# Fitting a helical minibinder to vinculin

A helical surface that mixes oily and polar side chains poses a difficult problem: a binder must cover the hydrophobic groups without stranding charges or hydrogen-bonding groups away from water. The target here was an arthropod vinculin, and the binder was a 78-residue miniprotein that met it with two helices.

Target sequence: LKIIYLFIICIEVVPPRPPLPGSNIPPPRPPPPETDDEEEMFMHAPQPNQPIMMAAHGLHQEVRQWSSKDNEIIAAAKKMAILMGKLSGLVRGEGGNKRDLIACAKAIAEASQEVTRLAKELARECTDKRIRTNLLQVCERIPTIGTQLKILSTVKATMLGAQEILPTWEELILYGTEEDQEATDMLVGNAQNLMQSVKETVRAAECASIKIRTASGMKLRWVRRQPWYQY

Starting binder: KKKKKKKKKKIKKFIFKILKLLLDAYQDHSKKFIKVIKEAKDDGDDDDYEYAYDQGQQFIQFMINVVKLLIRFFKRNQ

The predicted pose of the binder on its target:
């Protein structure tokens, strides 16, 4: 079982031989990893019974291809993926207490507001009406979903605290495990919606960044990270 | 017994916190909803109006679902 996990961790493949001499420059050396926390949290494939971690991993996969240097949307989205992964553990009763759960949800909501603010600023500078409209449409829901995350995390934290005071599992059954499961289901759906909306916003923001006004001071740099194992 | 009553008091405080969060979110949503409706009316865009209406209904249903969940939770806890 542990050997299977090591095999799944990551199979990084050295790319095929670079282009032949005289036609291309050899591939550039990969930069050092930008963050150890991001790499460690997402090294393992998420388990199917961890839908919030699966959602966080989905956003991570989208944003890992971009450098966060001079790109505040990517920086905020990477922060959201890490925080959502931490939220997954806190919801499952791992790695913290109920105050940490509420604080984590607040941090996610704040980062989501930053993504929304930047996306709207970019949209105002975008010269293509179709691309501008799409960017506005995908990012407009994010603040509401973030507010819902804070509410649902506080609800879940309340129910986790109540379960801690029940001395027997018979009292736990009577105490409303159905309500706890319903709160968890709502939180899972909300987290999935948030990660998907941010993912779509990142994609729309990249498209919009190609068609901004010449005099615009708004600059998001879209530089691909080159993980040295993927070539 | 005294610890259990003290913990029930803490749970009640968390419920009031949730109700305040819901109230704040409703007030903020109402402001945004009114703004969107005015902009759709000025533009004459029926599709923007239908989208804003749908978003408002989804938010209200979310609030109702949370309130119902809290009521059921408290009934079991009395």
């Amino acid at each position: 079982l542990k050997i299977i996990y090591l095999f799944i961790i990551c199979i990084e493949v050295v790319p095929p031989r670079p282009p032949l001499p005289g036609s291309n420059i050899p591939p550039p050396r990969p930069p050092p990893p930008e963050t150890d926390d991001e790499e460690e949290m997402f090294m393992h494939a998420p388990q199917p019974n961890q839908p919030i971690m699966m959602a966080a991993h989905g956003l991570h996969q989208e944003v890992r291809q971009w450098s966060s240097k001079d790109n505040e949307i990517i920086a905020a989205a990477k922060k959201m993926a890490i925080l959502m992964g931490k939220l997954s553990g806190l919801v499952r009763g791992e790695g913290g207490n109920k105050r940490d759960l509420i604080a984590c949800a607040k941090a996610i909501a704040e980062a989501s507001q930053e993504v929304t603010r930047l996306a709207k600023e970019l949209a105002r500078e975008c010269t293509d009406k179709r691309i501008r409209t799409n960017l506005l449409q995908v990012c407009e829901r994010i603040p509401t979903i973030g507010t819902q995350l804070k509410i649902l995390s506080t609800v879940k934290a309340t129910m986790l605290g109540a379960q801690e005071i029940l001395p027997t599992w018979e009292e736990l059954i009577l105490y409303g495990t159905e309500e706890d499961q319903e709160a968890t289901d709502m939180l899972v759906g909300n987290a999935q919606n948030l990660m998907q909306s941010v993912k779509e916003t990142v994609r729309a923001a990249e498209c919009a960044s190609i068609k901004i006004r010449t005099a615009s001071g708004m600059k998001l740099r879209w530089v691909r990270r080159q993980p040295w194992y993927q070539y | 017994k005294k610890k259990k009553k003290k913990k029930k008091k803490k749970i009640k405080k968390f419920i009031f916190k949730i109700l305040k969060l819901l109230l704040d979110a409703y007030q903020d949503h109402s402001k945004k909803f009114i703004k969107v409706i005015k902009e759709a009316k000025d533009d004459g865009d029926d599709d923007d109006y239908e989208y804003a209406y749908d978003q408002g209904q989804q938010f209200i249903q979310f609030m109702i679902n949370v309130v119902k969940l809290l009521i059921r939770f408290f009934k079991r806890n009395q």

All structures and binding outcomes below were computational estimates, with none measured. Each candidate was built from, and compared with, the best design so far, called the incumbent. Changes always refer to binder residues.

## 1. F14W + I15L

Predicted binding was essentially unchanged by F14W + I15L, so the starting design remained the incumbent. On the binder's first helix, F14 lay against target K98 and T158, and the larger tryptophan also reached I102 and T154. Binder I15 had only grazed target T158, and leucine found no lasting partner. Covering more surface brought no net gain.

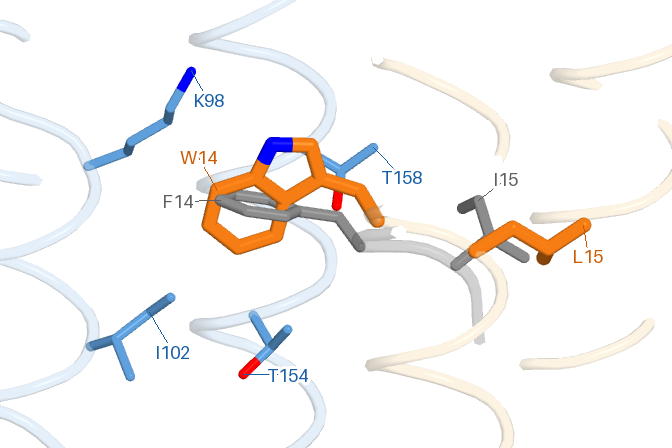
F14W + I15L near target K98, I102, T154 and T158, with old side chains gray, new ones orange and target residues blue. Throughout, dashed lines are the polar contacts of just the one model drawn; only those that persist from model to model count as bonds in the text.

## 2. A25N + N77V

A25N + N77V gave a poorer predicted binder. In the first helix, A25 brushed target T147 and I151, whereas asparagine brushed only T147. In the second, valine kept N77's contact with target Y175 but could not keep its hydrogen bond. Either change could have been responsible.

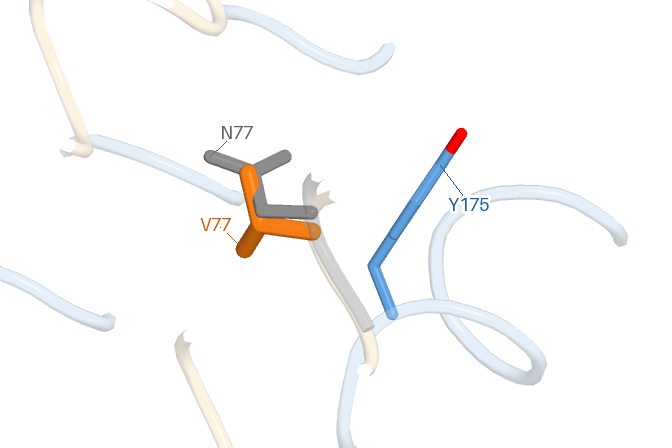
N77V beside target Y175.

## 3. F14V + F62I

Computed binding went down with F14V + F62I. Valine retained target T158 but lost K98. On the second helix, F62 had spanned target Q148, I151, L152 and M186, while isoleucine reached only Q148 and L152. Both changes replaced a broad ring with a smaller branched group, and their effects could not be separated.

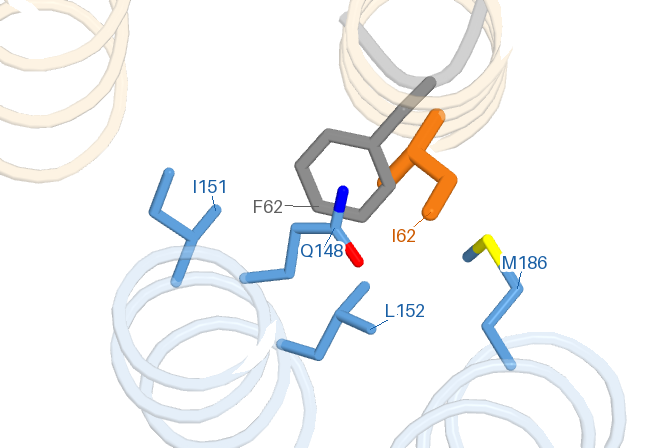
F62I among target Q148, I151, L152 and M186.

## 4. L69H + R72L

L69H + R72L was predicted to impair binding severely. On the second helix, L69 had rested against target M159, E179, E182 and A183. Histidine hydrogen-bonded to E182 and reached M186 but left M159. Leucine at 72 gave up arginine's salt bridges to target E179 and E182, and the binder shifted. Added polarity at 69, lost charge pairing or both may have been costly.

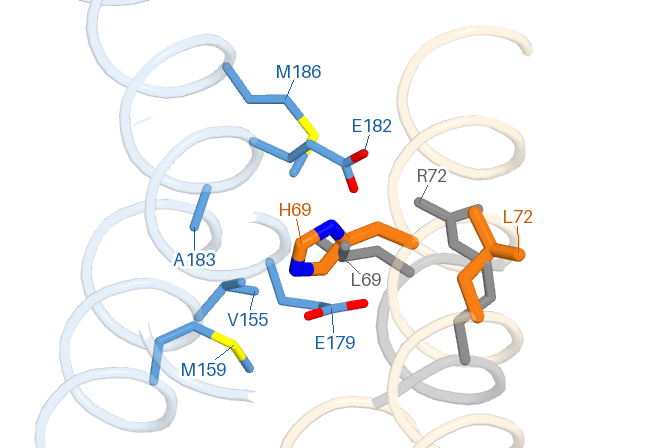
L69H + R72L near target M159, E179, E182, A183 and M186.

## 5. F62W

F62W made a better predicted binder and became the incumbent. Tryptophan kept the contacts with target Q148, I151 and L152, though not M186. Meanwhile, binder L70 met target V155, and binder F73 met target E179. The broader ring plausibly fitted this largely hydrophobic patch better and helped seat the rest of the helix.

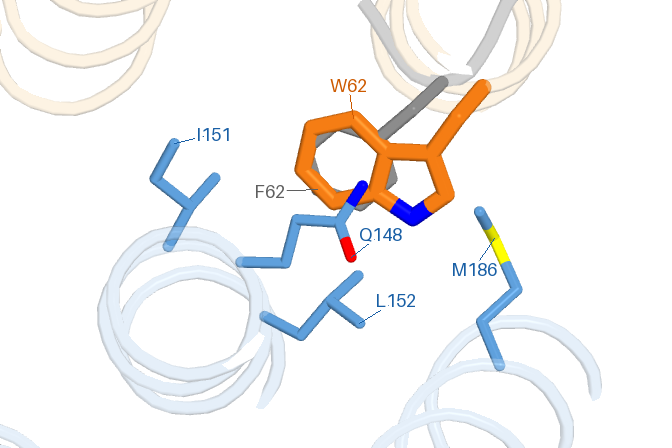
F62W with target Q148, I151, L152 and M186.

## 6. I11R + F59A

The pair I11R + F59A was predicted to be harmful. First-helix I11 had touched target A162 and I165, and second-helix F59 had covered target T144. Neither replacement held a steady contact, and the binder moved. Both changes removed hydrophobic packing, so neither could be singled out.

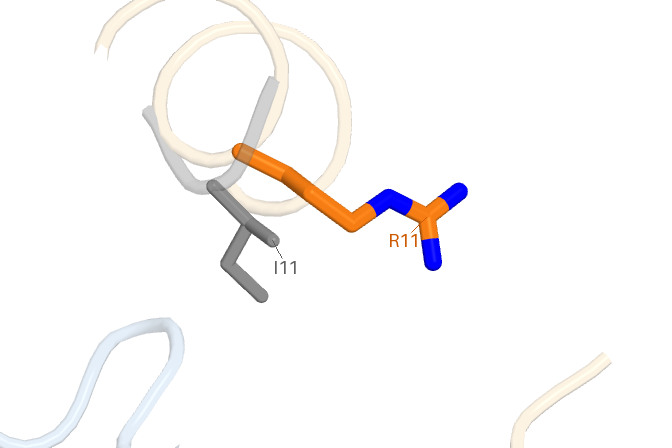
I11R, with the old binder laid onto the new pose and no target residue close enough to draw.

## 7. A25Y + R76K

With A25Y + R76K, computed binding fell. Tyrosine reached target T144, T147, Q148 and I151, hydrogen-bonding to Q148, but the pose shifted and binder F59 lost T144. Near the second helix's end, lysine preserved R76's salt bridges to target E178 and E179. The tyrosine may have displaced useful packing, although it was never tested alone.

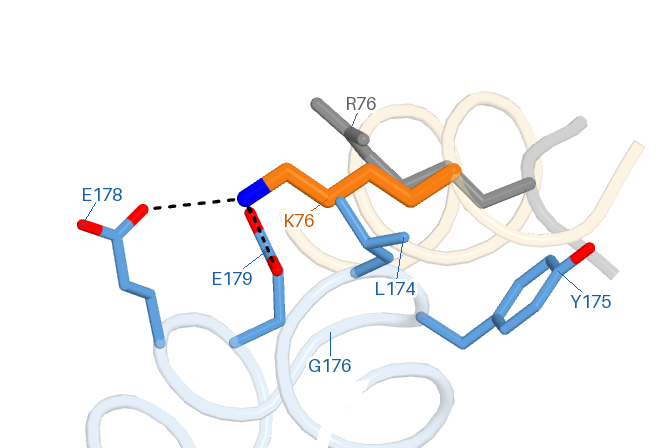
R76K near target Y175, E178 and E179, with the old binder laid onto the new pose.

## 8. F14I

F14I was predicted to be harmless, and the incumbent stayed. Isoleucine held target T158 and released K98, with some movement of the binder. An aromatic ring therefore seemed unnecessary here, which cast suspicion on F62I in candidate 3 without clearing F14V.

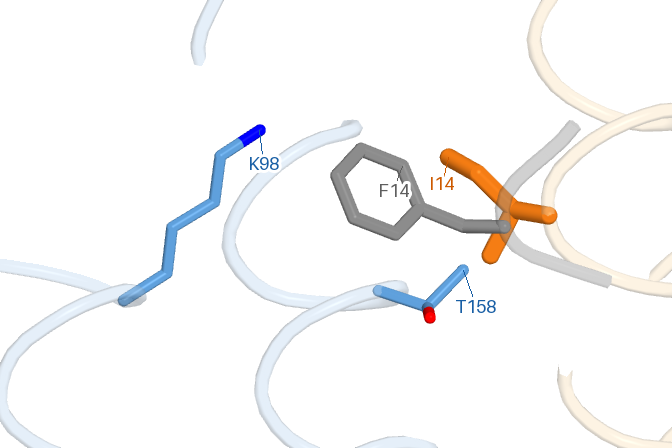
F14I beside target K98 and T158.

## 9. L70F

L70F produced a much poorer predicted binder. Leucine on the second helix had touched target V155; phenylalanine kept that contact and added T158 as the pose changed. The contacts alone did not explain the drop, though a rigid ring may have been too bulky for this space.

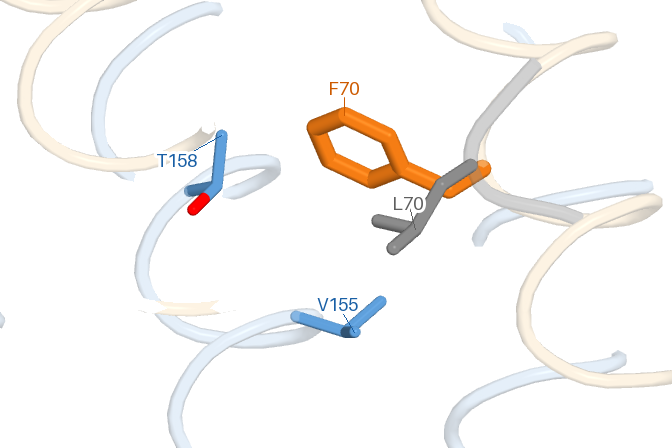
L70F near target V155 and T158, with the old binder laid onto the new pose.

## 10. A25K

A25K was predicted to impair binding. Lysine leaned on target T147 and lost alanine's light touch on I151, while the binder shifted. Asparagine, tyrosine and lysine had now all appeared here in poorer predicted binders, suggesting a preference for a small side chain, although only lysine was tried alone.

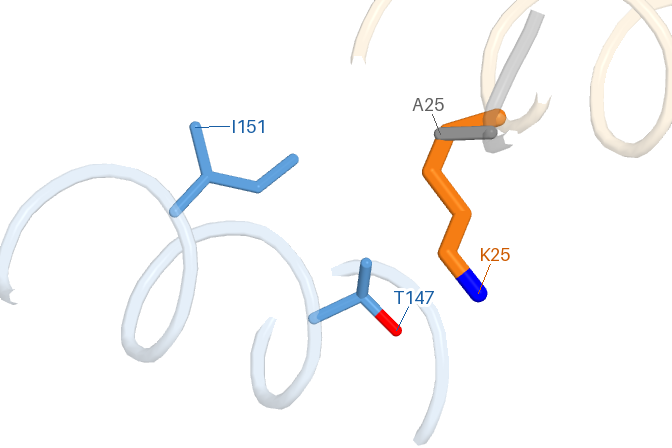
A25K next to target T147 and I151.

## 11. W62Y

Computed binding dropped sharply with W62Y. Tyrosine hydrogen-bonded to the backbone of target Q148 and touched Q148, L152 and M186, but lost I151 in a shifted pose. Isoleucine had also missed I151, whereas phenylalanine and tryptophan both reached it. Covering that hydrophobic side chain probably mattered more than gaining a hydrogen bond.

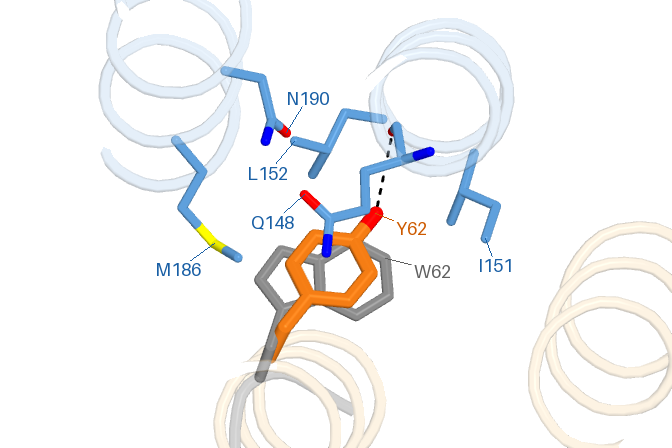
W62Y among target Q148, I151, L152, M186 and N190.

## 12. K4S + R76M

K4S + R76M left predicted binding about level and was not kept. Near the binder's N-terminus, K4 had only skimmed target I165 and E171, and serine made no stable contact. Methionine exchanged R76's salt bridges with target E178 and E179 for packing against Y175. Those bridges seemed replaceable, perhaps because water competes well for exposed charges.

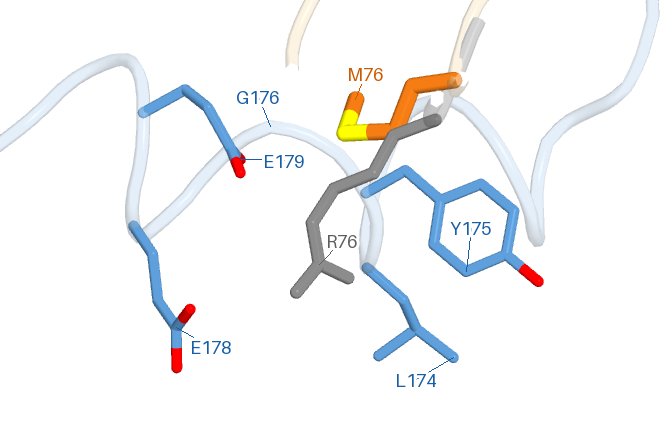
R76M near target Y175, E178 and E179.

## 13. L69V

L69V made little difference to computed binding, so the incumbent stood. The binder shifted, and the shorter valine stayed against target E179 and E182 while losing M159 and A183. Leucine's full reach was apparently dispensable, so losing M159 was unlikely to explain candidate 4 by itself.

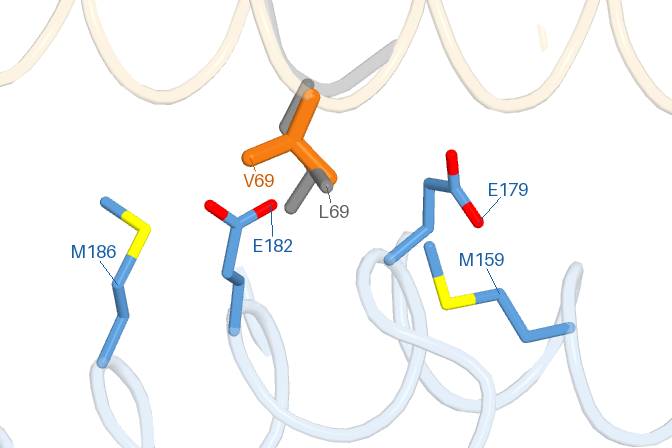
L69V near target M159, E179, E182 and M186, with the old binder laid onto the new pose.

## 14. L69K

L69K was predicted to be very harmful. Lysine formed a salt bridge with target E182 and touched M186, but leucine's packing was gone and the pose moved. Binder L70 also slipped off target V155. Taken with the valine and histidine candidates, this suggested that position 69 needed a nonpolar side chain despite the acids nearby.

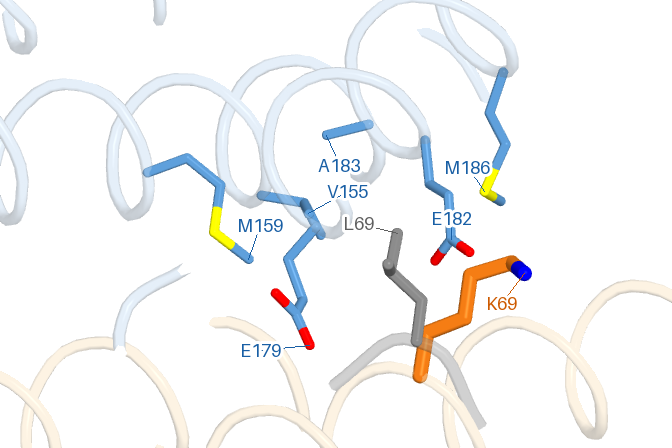
L69K among target V155, M159, E179, E182, A183 and M186.

## 15. F59N

F59N yielded a poorer predicted binder. Asparagine traded the ring's packing on target T144 for a hydrogen bond to Q148, and the binder shifted. As with alanine in candidate 6, position 59 no longer covered T144. Threonine carries a methyl group as well as a hydroxyl, which may explain why a hydrophobic partner suited it.

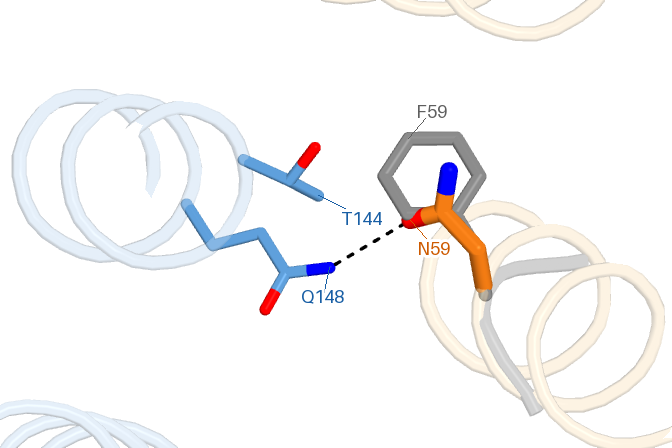
F59N near target T144 and Q148, with the old binder laid onto the new pose.

## 16. K32R + A52Y

K32R + A52Y was predicted to improve binding greatly and became the incumbent. Neither original residue had a steady target contact. On the first helix, arginine formed a salt bridge with target E140, hydrogen-bonded to its backbone and to T144, and lay against P143. On the second, tyrosine packed against target Q137 and E140 and hydrogen-bonded to the Q137 backbone. Together they appeared to anchor this end of the site, though their shares were unknown.

The binder shifted, and its K7, I11 and F14 left target I165, A162 and K98, respectively. Candidates 10, 11 and 15 had lost the same contacts, so that loss need not have caused their declines.

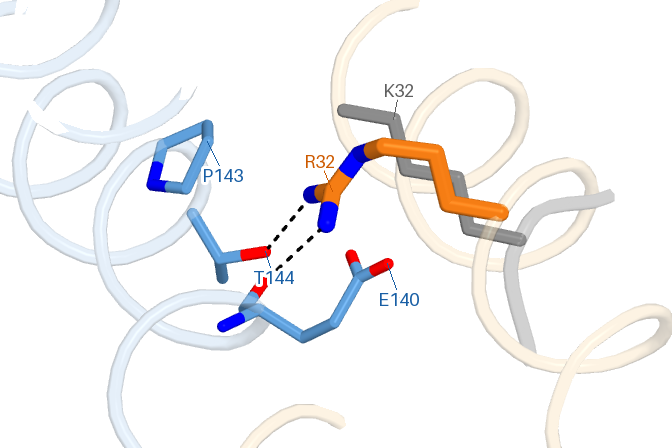
K32R with target E140, P143 and T144.

## 17. Y51F + F74Y

Y51F + F74Y was predicted to be neutral and was not carried forward. On the second helix, phenylalanine retained Y51's packing on target Q137 but lost the hydrogen bond to its backbone. Position 74 had no steady target contact with either ring. The hydroxyl at 51 therefore seemed optional.

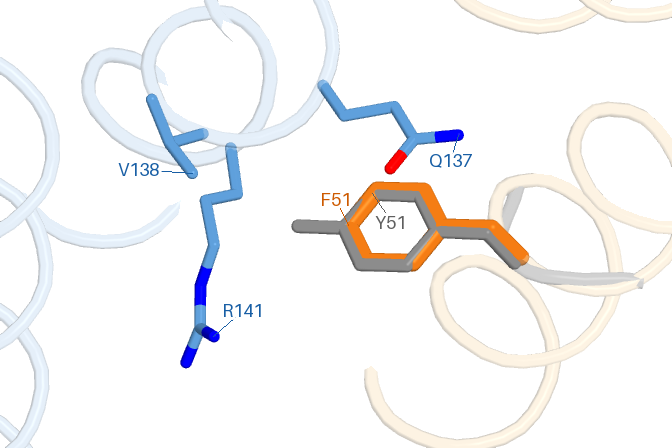
Y51F beside target Q137, V138 and R141.

## What this target wants from a binder

The best design was candidate 16, which carried F62W + K32R + A52Y. It was a far better predicted binder than the start, with a confidently modelled interface.

Final binder: KKKKKKKKKKIKKFIFKILKLLLDAYQDHSKRFIKVIKEAKDDGDDDDYEYYYDQGQQFIQWMINVVKLLIRFFKRNQ

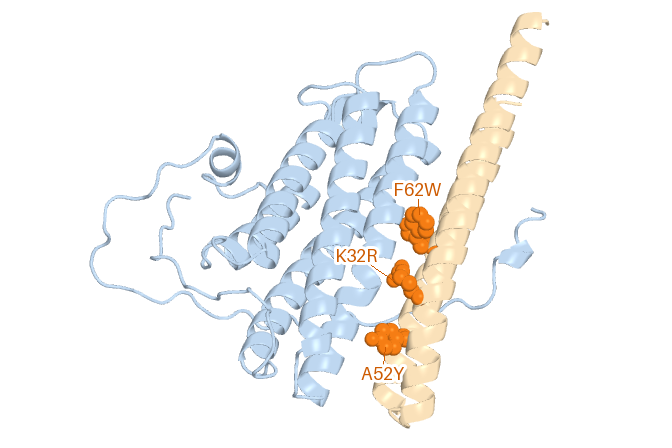
The whole final complex, with the target pale blue, the binder pale orange and side chains that differ from the start as orange spheres.

The predictions favored a hydrophobic center: tryptophan at binder position 62 over target Q148, I151 and L152, phenylalanine at 59 over target T144, and leucine or valine at 69. Binder I18, L21, L22 and F73 added packing along target I151 to M159, but were never varied. At one end, arginine at 32 and tyrosine at 52 were favored as a pair, engaging target Q137 to T144 through packing and polar bonds. At the other, binder R72 paired with target E179 and E182, though its own contribution was never isolated.

Binder position 14 accepted several sizeable hydrophobic residues, and 4, 15, 51, 74 and 76 tolerated substitution within the pairs tested. The predictions argued against enlarging A25 or L70, placing tyrosine at 62, or putting polar side chains at 59 or 69. At 59, 62 and 69, a new hydrogen bond or salt bridge did not appear to repay the packing it replaced.